The target is an Hpt domain protein from Planctomycetota.

Target sequence: MNSAVAAKRVLVSQLLAEDADMRDIVEEFVAGLDARVAELRAAYDRLDWDNLAMFAHRLKGAGGSYGYPDIGRIGAALEADFRVRRGDNFGAAIAELDELVRAARAGLSVR

Starting binder sequence: MALTPEEAREELRRLADERRRELRWILRGVVESDDPDAYVEAFRRNRAFYRRKRREILEAGEENQ

Predicted complex (target, then binder):
Amino acid sequence: MNSAVAAKRVLVSQLLAEDADMRDIVEEFVAGLDARVAELRAAYDRLDWDNLAMFAHRLKGAGGSYGYPDIGRIGAALEADFRVRRGDNFGAAIAELDELVRAARAGLSVR
Amino acid sequence: MALTPEEAREELRRLADERRRELRWILRGVVESDDPDAYVEAFRRNRAFYRRKRREILEAGEENQ
Repeated sequence: MNSAVAAKRVLVSQLLAEDADMRDIVEEFVAGLDARVAELRAAYDRLDWDNLAMFAHRLKGAGGSYGYPDIGRIGAALEADFRVRRGDNFGAAIAELDELVRAARAGLSVR
Repeated sequence: MALTPEEAREELRRLADERRRELRWILRGVVESDDPDAYVEAFRRNRAFYRRKRREILEAGEENQ
């Protein structure tokens, strides 16, 4: 608990784990995740529920397909909230998503 | 139909290459398309199809033993 550095989480894509030759497209996806988080934040600042739901929907599908089920699960949870114009959990969900993005980058260094 | 170990390895390599070409197209559609659900479904079908084909090749190689 009081260690100076919390252990960094590592997420290895299930797609990459199944096929190392898919590394380049998984890297492309992970490199784009910051932009996807940014679009969610911007749409939330505008309370743009329709685009929020669409962005979350894409994150759900892409997370699952690129082999990051935890990212997909956050997308699904956010989509469900946004479809009913709820945002109570946005801050917590984005914080978790930021951590998963860092973990996914760390997983790209593992063979 | 039975395959030698070398034939099975070559067929698996060819299958993996074919699968990867299709997956790259599908996966880009998931993140870029106006209809991501169609590409998510295509992803699921690709995975099911290539798992079955891979199993068939492995079984053909085992029959040679």

All structures and changes in binding described here are a computer model's predictions, not measurements.

## Step 1: R20M/L23I/V30E

In the binder's first helix, Arg20 forms salt bridges with the target's Asp19 and Asp21, Leu23 lies against target Met22, and Val30 meets target Ala62. With R20M/L23I/V30E, predicted binding is much weaker, and the model cannot place the binder reliably. Removing a positive charge beside an acidic loop and putting a carboxylate against alanine could both contribute.

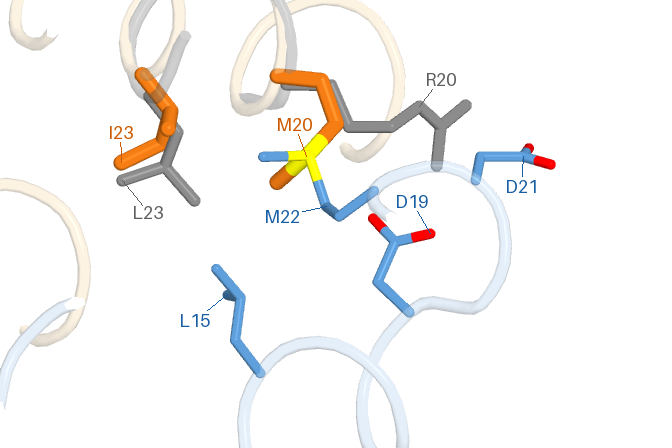
R20M and L23I, overlaid on the starting pose near target Asp19, Asp21 and Met22, with old side chains gray, new ones orange and target residues blue. The close-ups each come from a single predicted structure, whose polar contacts are dashed; the text follows the consensus of the predictions, so the two can differ.

## Step 2: L27I/R47E

Binder Leu27 touches the target's Ile25, Ser65 and Tyr66, and its backbone hydrogen-bonds to Tyr66. Arg47, in the binder's second helix, pairs with target Glu18. L27I/R47E brings a large predicted loss. Ile27 keeps only side-chain contact with Tyr66, and Glu47 finds no lasting partner. Branching close to the backbone may fit poorly at 27, while Glu18 probably repels the reversed charge.

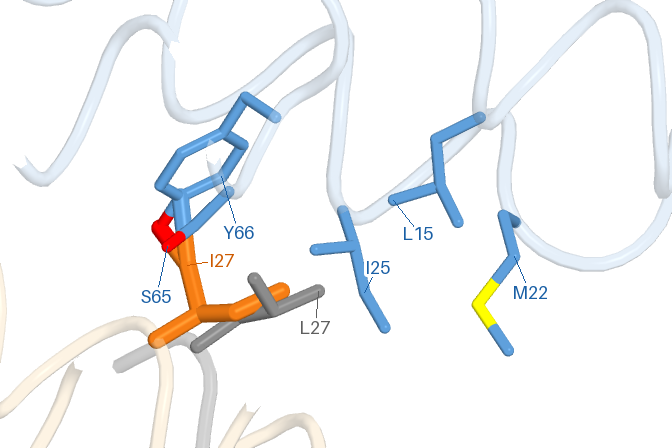
L27I beside target Ile25, Ser65 and Tyr66.

## Step 3: V30I/E32N

Near the end of the binder's first helix, Val30 contacts target Ala62 and Glu32 only grazes target Arg58. V30I/E32N is a better predicted binder and becomes the current lead. Ile30 covers target Gly61 as well as Ala62, and Asn32 makes a backbone hydrogen bond with Arg58. Binder Val31 also gains a backbone hydrogen bond with target Arg36, and binder Pro36 reaches target Met54. The larger side chain plausibly fills room left by glycine and alanine, though either mutation could be responsible.

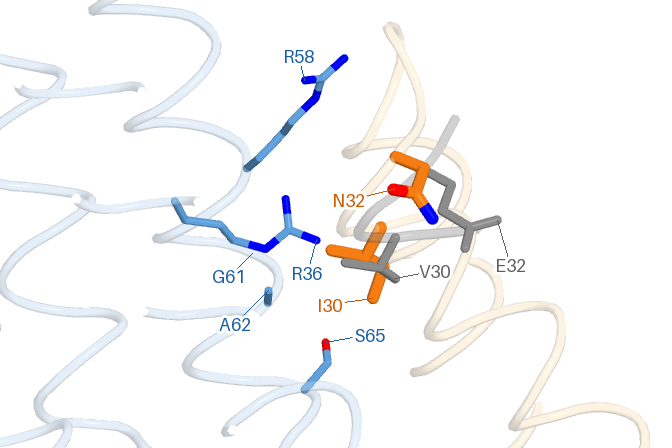
V30I and E32N with target Arg36, Arg58, Gly61 and Ala62.

## Step 4: V31L/R47Y

Binder Val31 sits against the target's Phe29, Arg36 and Tyr66, while binder Arg47 holds its salt bridge to Glu18. V31L/R47Y leaves predicted binding essentially unchanged, and the current lead stays. Leu31 adds contact with target Ala62 and a backbone hydrogen bond with Arg58, but Tyr47 merely brushes Glu18 and binder Leu27 loses target Ile25. Gains and losses may cancel.

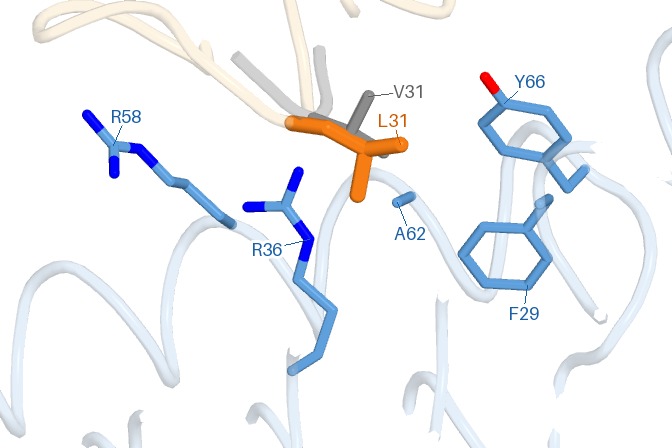
V31L among target Phe29, Arg36, Arg58, Ala62 and Tyr66.

## Step 5: L27F/K53Q

L27F/K53Q replaces the binder leucine lying among target Ile25, Ser65 and Tyr66, along with a lysine that makes no persistent contact. Predicted binding is reduced. Phe27 keeps those neighbors and reaches target Leu15, but loses the backbone hydrogen bond to Tyr66. Gln53 stays clear of the target. The ring may need an adjustment nearby, or the lysine's charge may matter indirectly.

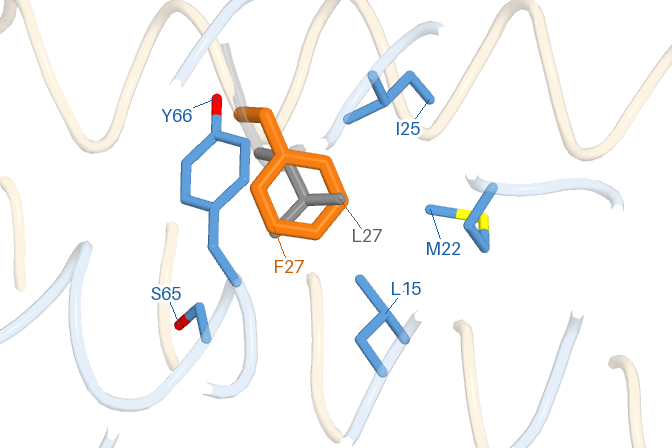
L27F with target Leu15, Ile25, Ser65 and Tyr66.

## Step 6: R24Y/R28K

Binder Arg24 pairs with target Asp24, hydrogen-bonds to the backbone of Asp21 and touches Met22 and Ile25. Binder Arg28 pairs with target Glu28 and also touches Ile25. R24Y/R28K is predicted to destabilize the complex. Tyr24 retains only Ile25, whereas Lys28 keeps the salt bridge but leaves Ile25. A neutral ring probably suits this acidic surface less well, although the lysine may share the cost.

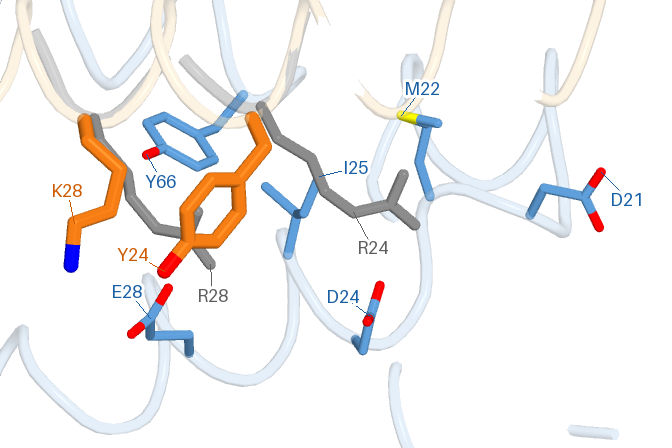
R24Y and R28K facing target Asp21, Asp24, Ile25 and Glu28.

## Step 7: R24A/L27I/F43Y

Here the binder's Arg24, partner of target Asp24, changes together with Leu27 and Phe43, which both touch target Ser65. R24A/L27I/F43Y is a far poorer predicted binder, with no dependable docking arrangement. Ile27 has now appeared in two large losses, which suggests an awkward shape, but it is not tested alone.

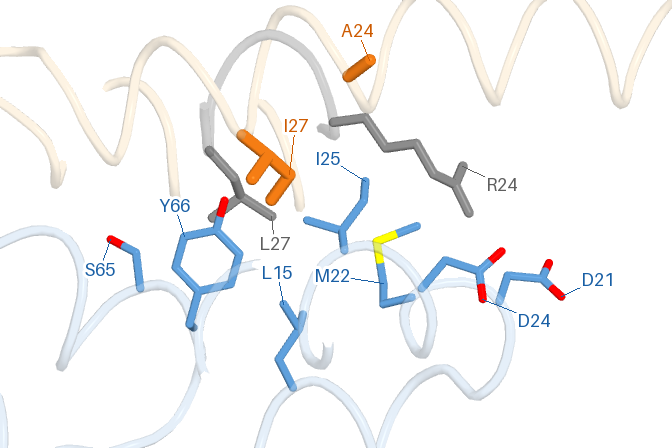
L27I and R24A near target Asp24, Ile25, Ser65 and Tyr66.

## Step 8: R28K/F43Y

Binder Arg28 lies along target Ile25 and pairs with Glu28, and binder Phe43 rests on target Ser65. Predicted binding is weaker for R28K/F43Y. Lys28 touches Ile25 without the salt bridge, and Tyr43 stays on Ser65 without adding a hydrogen bond. Here and in step 6, lysine keeps only part of arginine's role, perhaps because it is shorter and lacks the broad guanidinium group.

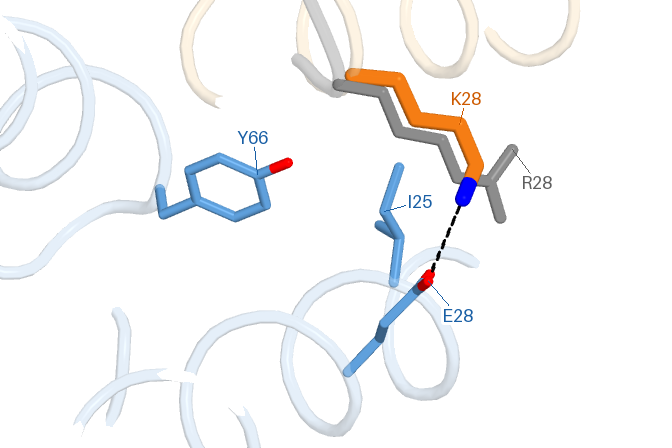
R28K beside target Ile25 and Glu28.

## Step 9: R20N/S33W/R51Y

Binder Arg20 pairs with target Asp19 and Asp21, and binder Arg51 with target Glu18. Ser33, in the binder's loop, makes a backbone hydrogen bond with target Arg58. R20N/S33W/R51Y sharply reduces predicted binding, and the binder's position becomes uncertain. Lost charge pairing is a plausible cause, as is a bulky indole in the short turn.

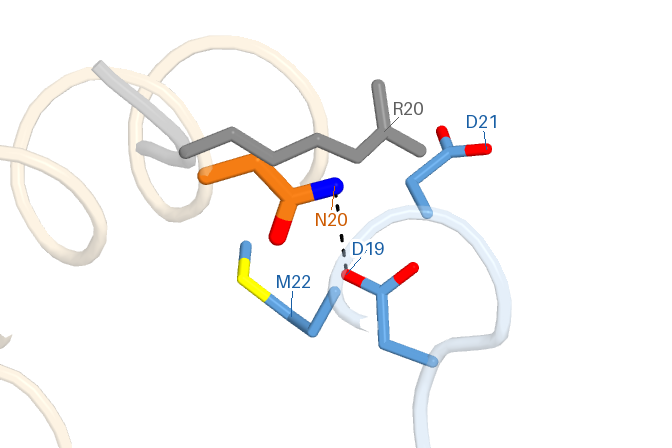
R20N near target Asp19, Asp21 and Met22.

## Step 10: R20L/L27M/P36G

Besides Arg20 at the target's acidic loop and Leu27 beside target Tyr66, R20L/L27M/P36G alters binder Pro36, which nestles against target Met54, His57 and Arg58. The result is a predicted loss. Met27 preserves the leucine's contacts, but Leu20 touches Asp21 without salt bridges and Gly36 falls out of contact. Binder Val31 also loses its hydrogen bond with target Arg36. The missing charge and the missing rigid proline ring are the likelier causes.

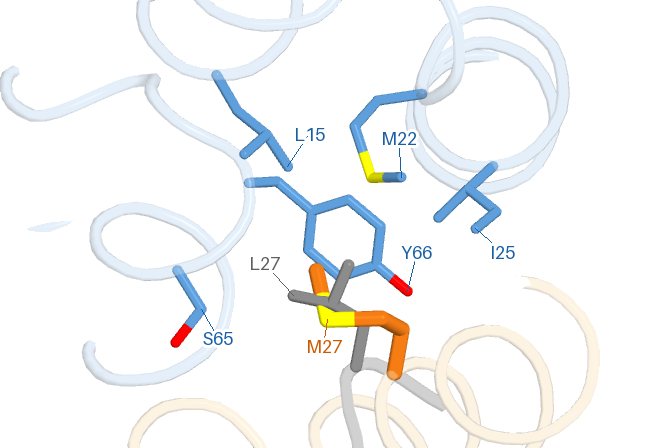
L27M with target Ile25, Ser65 and Tyr66.

## Step 11: R24K/L27M/I30F

Along the binder's first helix, Arg24 pairs with target Asp24, Leu27 meets target Ile25 and Tyr66, and Ile30 covers target Gly61 and Ala62. R24K/L27M/I30F is predicted to destabilize the complex greatly, and no trustworthy model of it emerges. Since methionine kept the contacts at 27 in step 10, crowding of the target helix by Phe30 is one possibility, although Lys24 cannot be excluded.

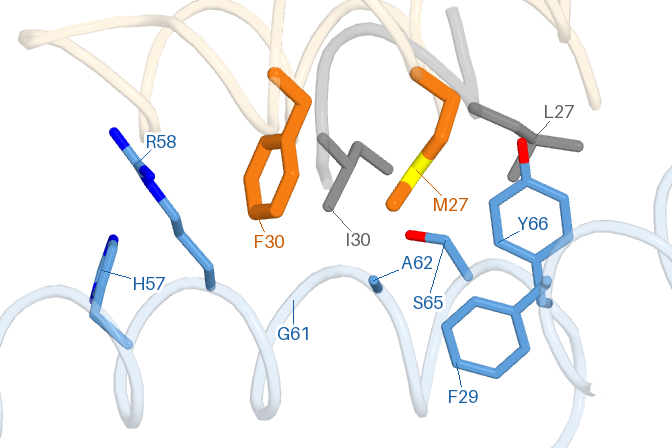
L27M and I30F near target Gly61, Ala62, Ser65 and Tyr66.

## Step 12: R24K/R28M/F43L

The binder's Arg24 and Arg28 pair with the target's Asp24 and Glu28, and its Phe43 covers target Ser65. Predicted binding is far weaker with R24K/R28M/F43L, again without a reliable placement. Methionine cannot form a salt bridge and leucine offers less surface than phenylalanine, but the individual effects are unresolved.

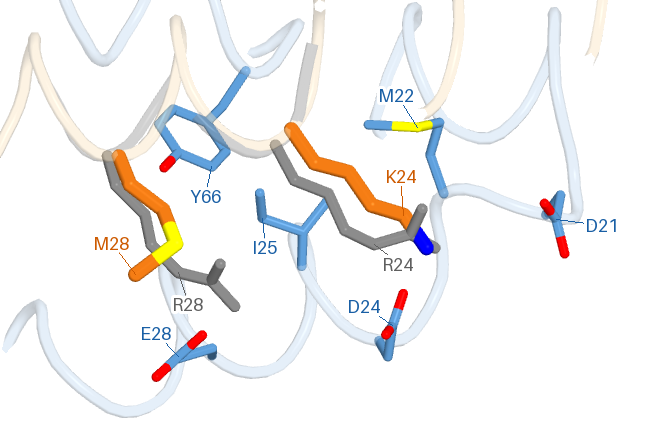
R24K and R28M opposite target Asp24, Ile25 and Glu28.

## Step 13: R24T/N32G/D34E

Binder Arg24 engages the target from Asp21 to Ile25. Binder Asn32 and Asp34 hold target Arg58 through a backbone hydrogen bond and a salt bridge, respectively. R24T/N32G/D34E makes little difference to predicted binding and is not carried forward. Thr24 keeps only Ile25, Gly32 and Glu34 just skim the target, and binder Val31 loses target Arg36. The contacts do not explain this tolerance, but it shows that Arg24 is not indispensable.

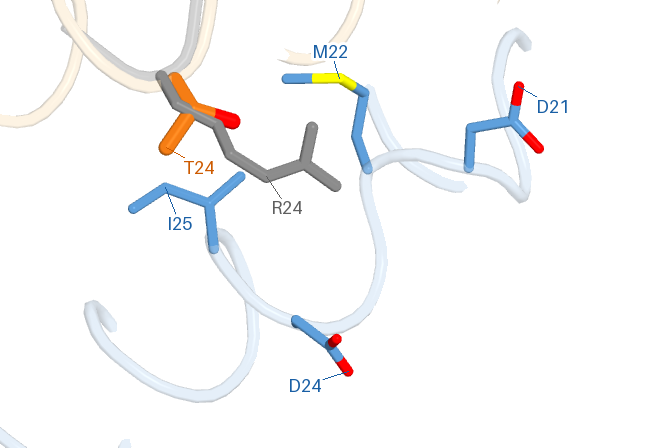
R24T with target Asp21, Met22, Asp24 and Ile25.

## Step 14: D37Q/R47I

In the binder's second helix, Asp37 hydrogen-bonds to target His57 and Arg47 pairs with target Glu18. D37Q/R47I is a poorer predicted binder. Gln37 hardly reaches His57, Ile47 has no stable contact, and binder Val31 loses its hydrogen bond with target Arg36. Because losing Arg47 was tolerated alongside Leu31 in step 4, the short carboxylate at 37 may account for part of this loss.

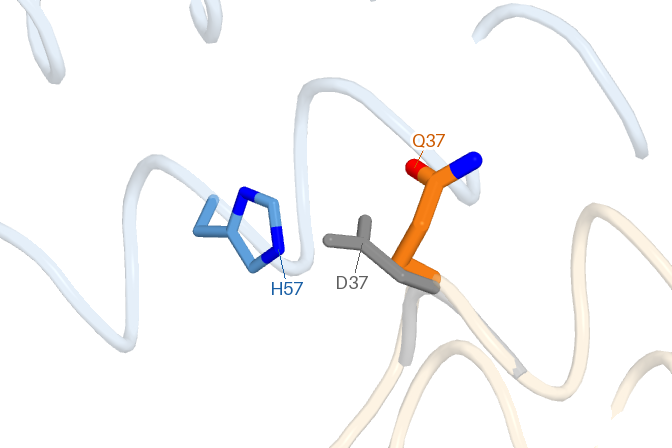
D37Q beside target His57.

## Step 15: R28Q/N32D/P36L

Binder Arg28 pairs with target Glu28, while binder Asn32 and Pro36 both meet target Arg58. A large predicted loss follows R28Q/N32D/P36L, and the binding mode cannot be assigned with confidence. Replacing proline may disturb the start of the second helix. The other mutations make the binder more negative, which could hinder its approach to the target's acidic residues.

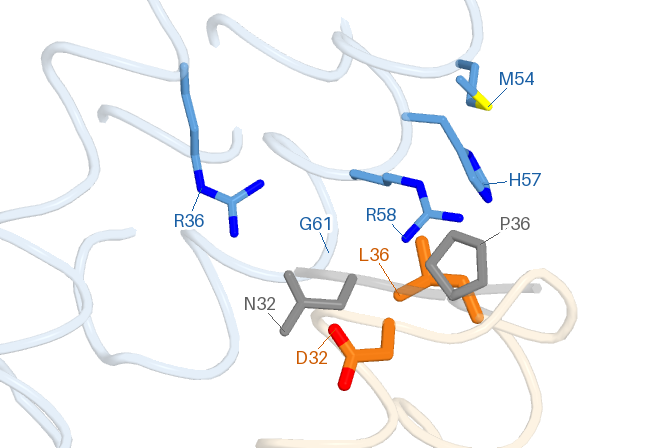
P36L and N32D near target Arg36, Met54, His57 and Arg58.

## Step 16: L27F/V31L/R54K

Binder Leu27 and Val31 both touch target Tyr66, with Leu27 also against Ile25 and Ser65 and Val31 against Phe29 and Arg36. Binder Arg54 has no regular contact. With L27F/V31L/R54K, predicted binding is improved, and this design becomes the current lead.

Phe27 reaches target Leu15 while giving up the backbone hydrogen bond, Leu31 trades Phe29 for Ala62, and Lys54 remains unengaged. The binder's Ala16, Arg19 and Arg20 gain contacts with target Asp21, Met22 and Ile25, respectively, while binder Arg28 loses its salt bridge. Neither Phe27 nor Leu31 gave a gain in its earlier pairing, so together they may seat the helix better, though a role for Lys54 remains possible.

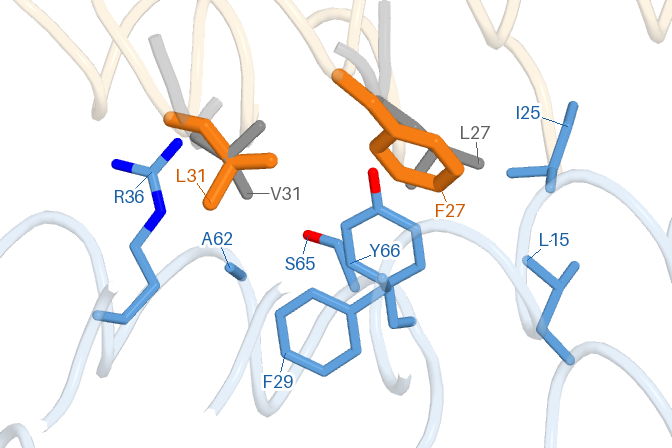
V31L and L27F with target Leu15, Ile25, Ala62, Ser65 and Tyr66.

## Step 17: F43K/R47Y

In the current lead, Phe43 rests on target Ser65, and Arg47 lies against target Glu18 in a salt bridge. F43K/R47Y makes predicted binding much weaker. Lys43 hydrogen-bonds to Ser65, while Tyr47 only grazes target Leu15. The first helix rearranges its contacts, with binder Ala16 and Arg19 losing target Asp21 and Met22. Tyr47 was tolerated in step 4, in a different background, so exchanging the ring at 43 for a charge is the stronger suspect.

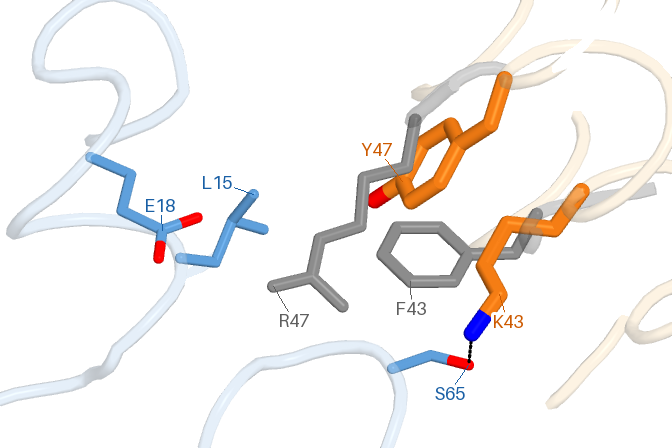
F43K and R47Y with target Leu15, Glu18 and Ser65.

## Step 18: F43K/R47Y/N64G

The same mutations at the binder residues facing target Ser65 and Glu18 are joined by N64G, at a terminal position with no sustained contact. Predicted binding is again greatly reduced from the current lead. Lys43 and Tyr47 behave as before, Gly64 stays unengaged, and binder Val40 loses target Gly61, among other losses. The new hydrogen bond to Ser65 apparently cannot make up for what is removed.

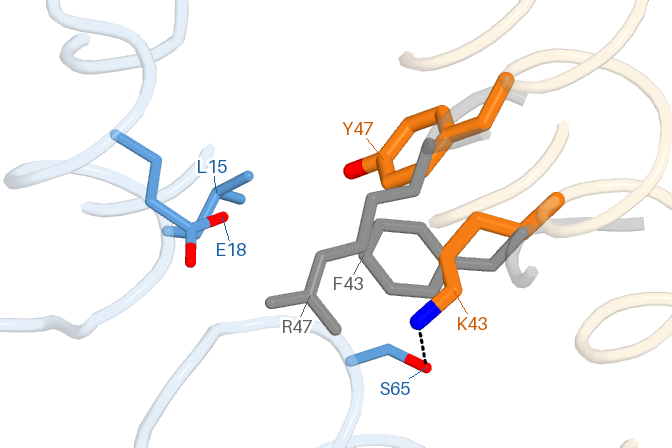
F43K and R47Y near target Leu15, Glu18 and Ser65.

## Step 19: R19A/R28D/R47F

Binder Arg19 pairs with target Asp19 and touches Met22, binder Arg47 pairs with target Glu18, and binder Arg28 now lacks a consistent partner. R19A/R28D/R47F is predicted to destabilize the complex severely. The binder shifts, none of the new side chains holds a contact, and binder Arg20 loses target Met22 and Asp24. Removing so much positive charge and adding an aspartate probably undermines attraction to this acidic region.

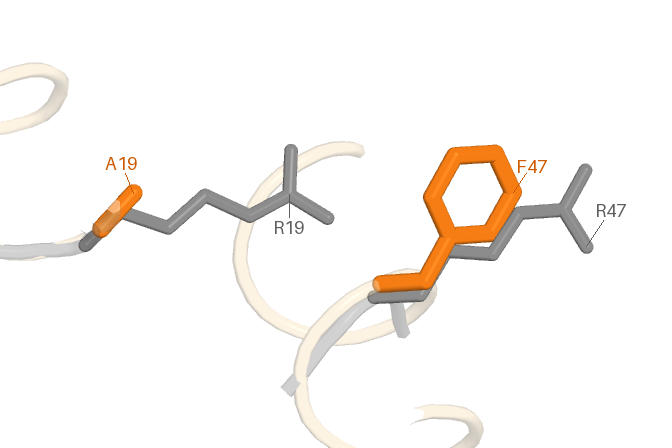
R19A and R47F, with the earlier binder overlaid on the new pose and no target residue near enough to draw.

## The resulting design

The best design is that of step 16, carrying L27F/V30I/V31L/E32N/R54K. Its predicted binding is much stronger than the starting binder's, and its interface is modelled with confidence.

Final binder sequence: MALTPEEAREELRRLADERRRELRWIFRGILNSDDPDAYVEAFRRNRAFYRRKKREILEAGEENQ

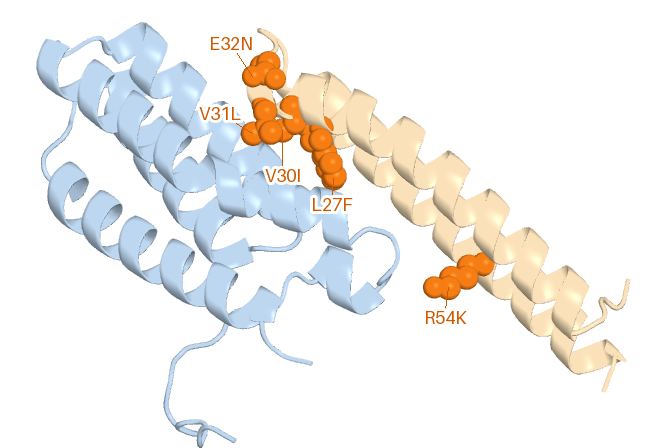
The whole complex, with the target pale blue, the binder pale orange and side chains that differ from the start as orange spheres.

The predictions favor a nonpolar center: binder Phe27 and Leu31 together around target Tyr66, Ile30 over target Gly61 and Ala62, and Phe43 on target Ser65. They also favor positive charge toward the target's acidic stretch, with binder Arg19 at Asp19, Arg20 and Arg24 at Asp24, and Arg47 and Arg51 at Glu18, although Arg24 and Arg47 can each be replaced in some combinations. Around the binder's turn, they favor keeping Pro36 against target Met54, His57 and Arg58, a short hydrogen-bond acceptor at 37 for His57, and backbone hydrogen bonds with target Arg36 and Arg58.

The features to avoid, all inferred from combined mutations, are isoleucine at binder position 27, a charge or ring at 30, replacement of Pro36 or Phe43, and acidic side chains or several lost arginines opposite the target's carboxylates.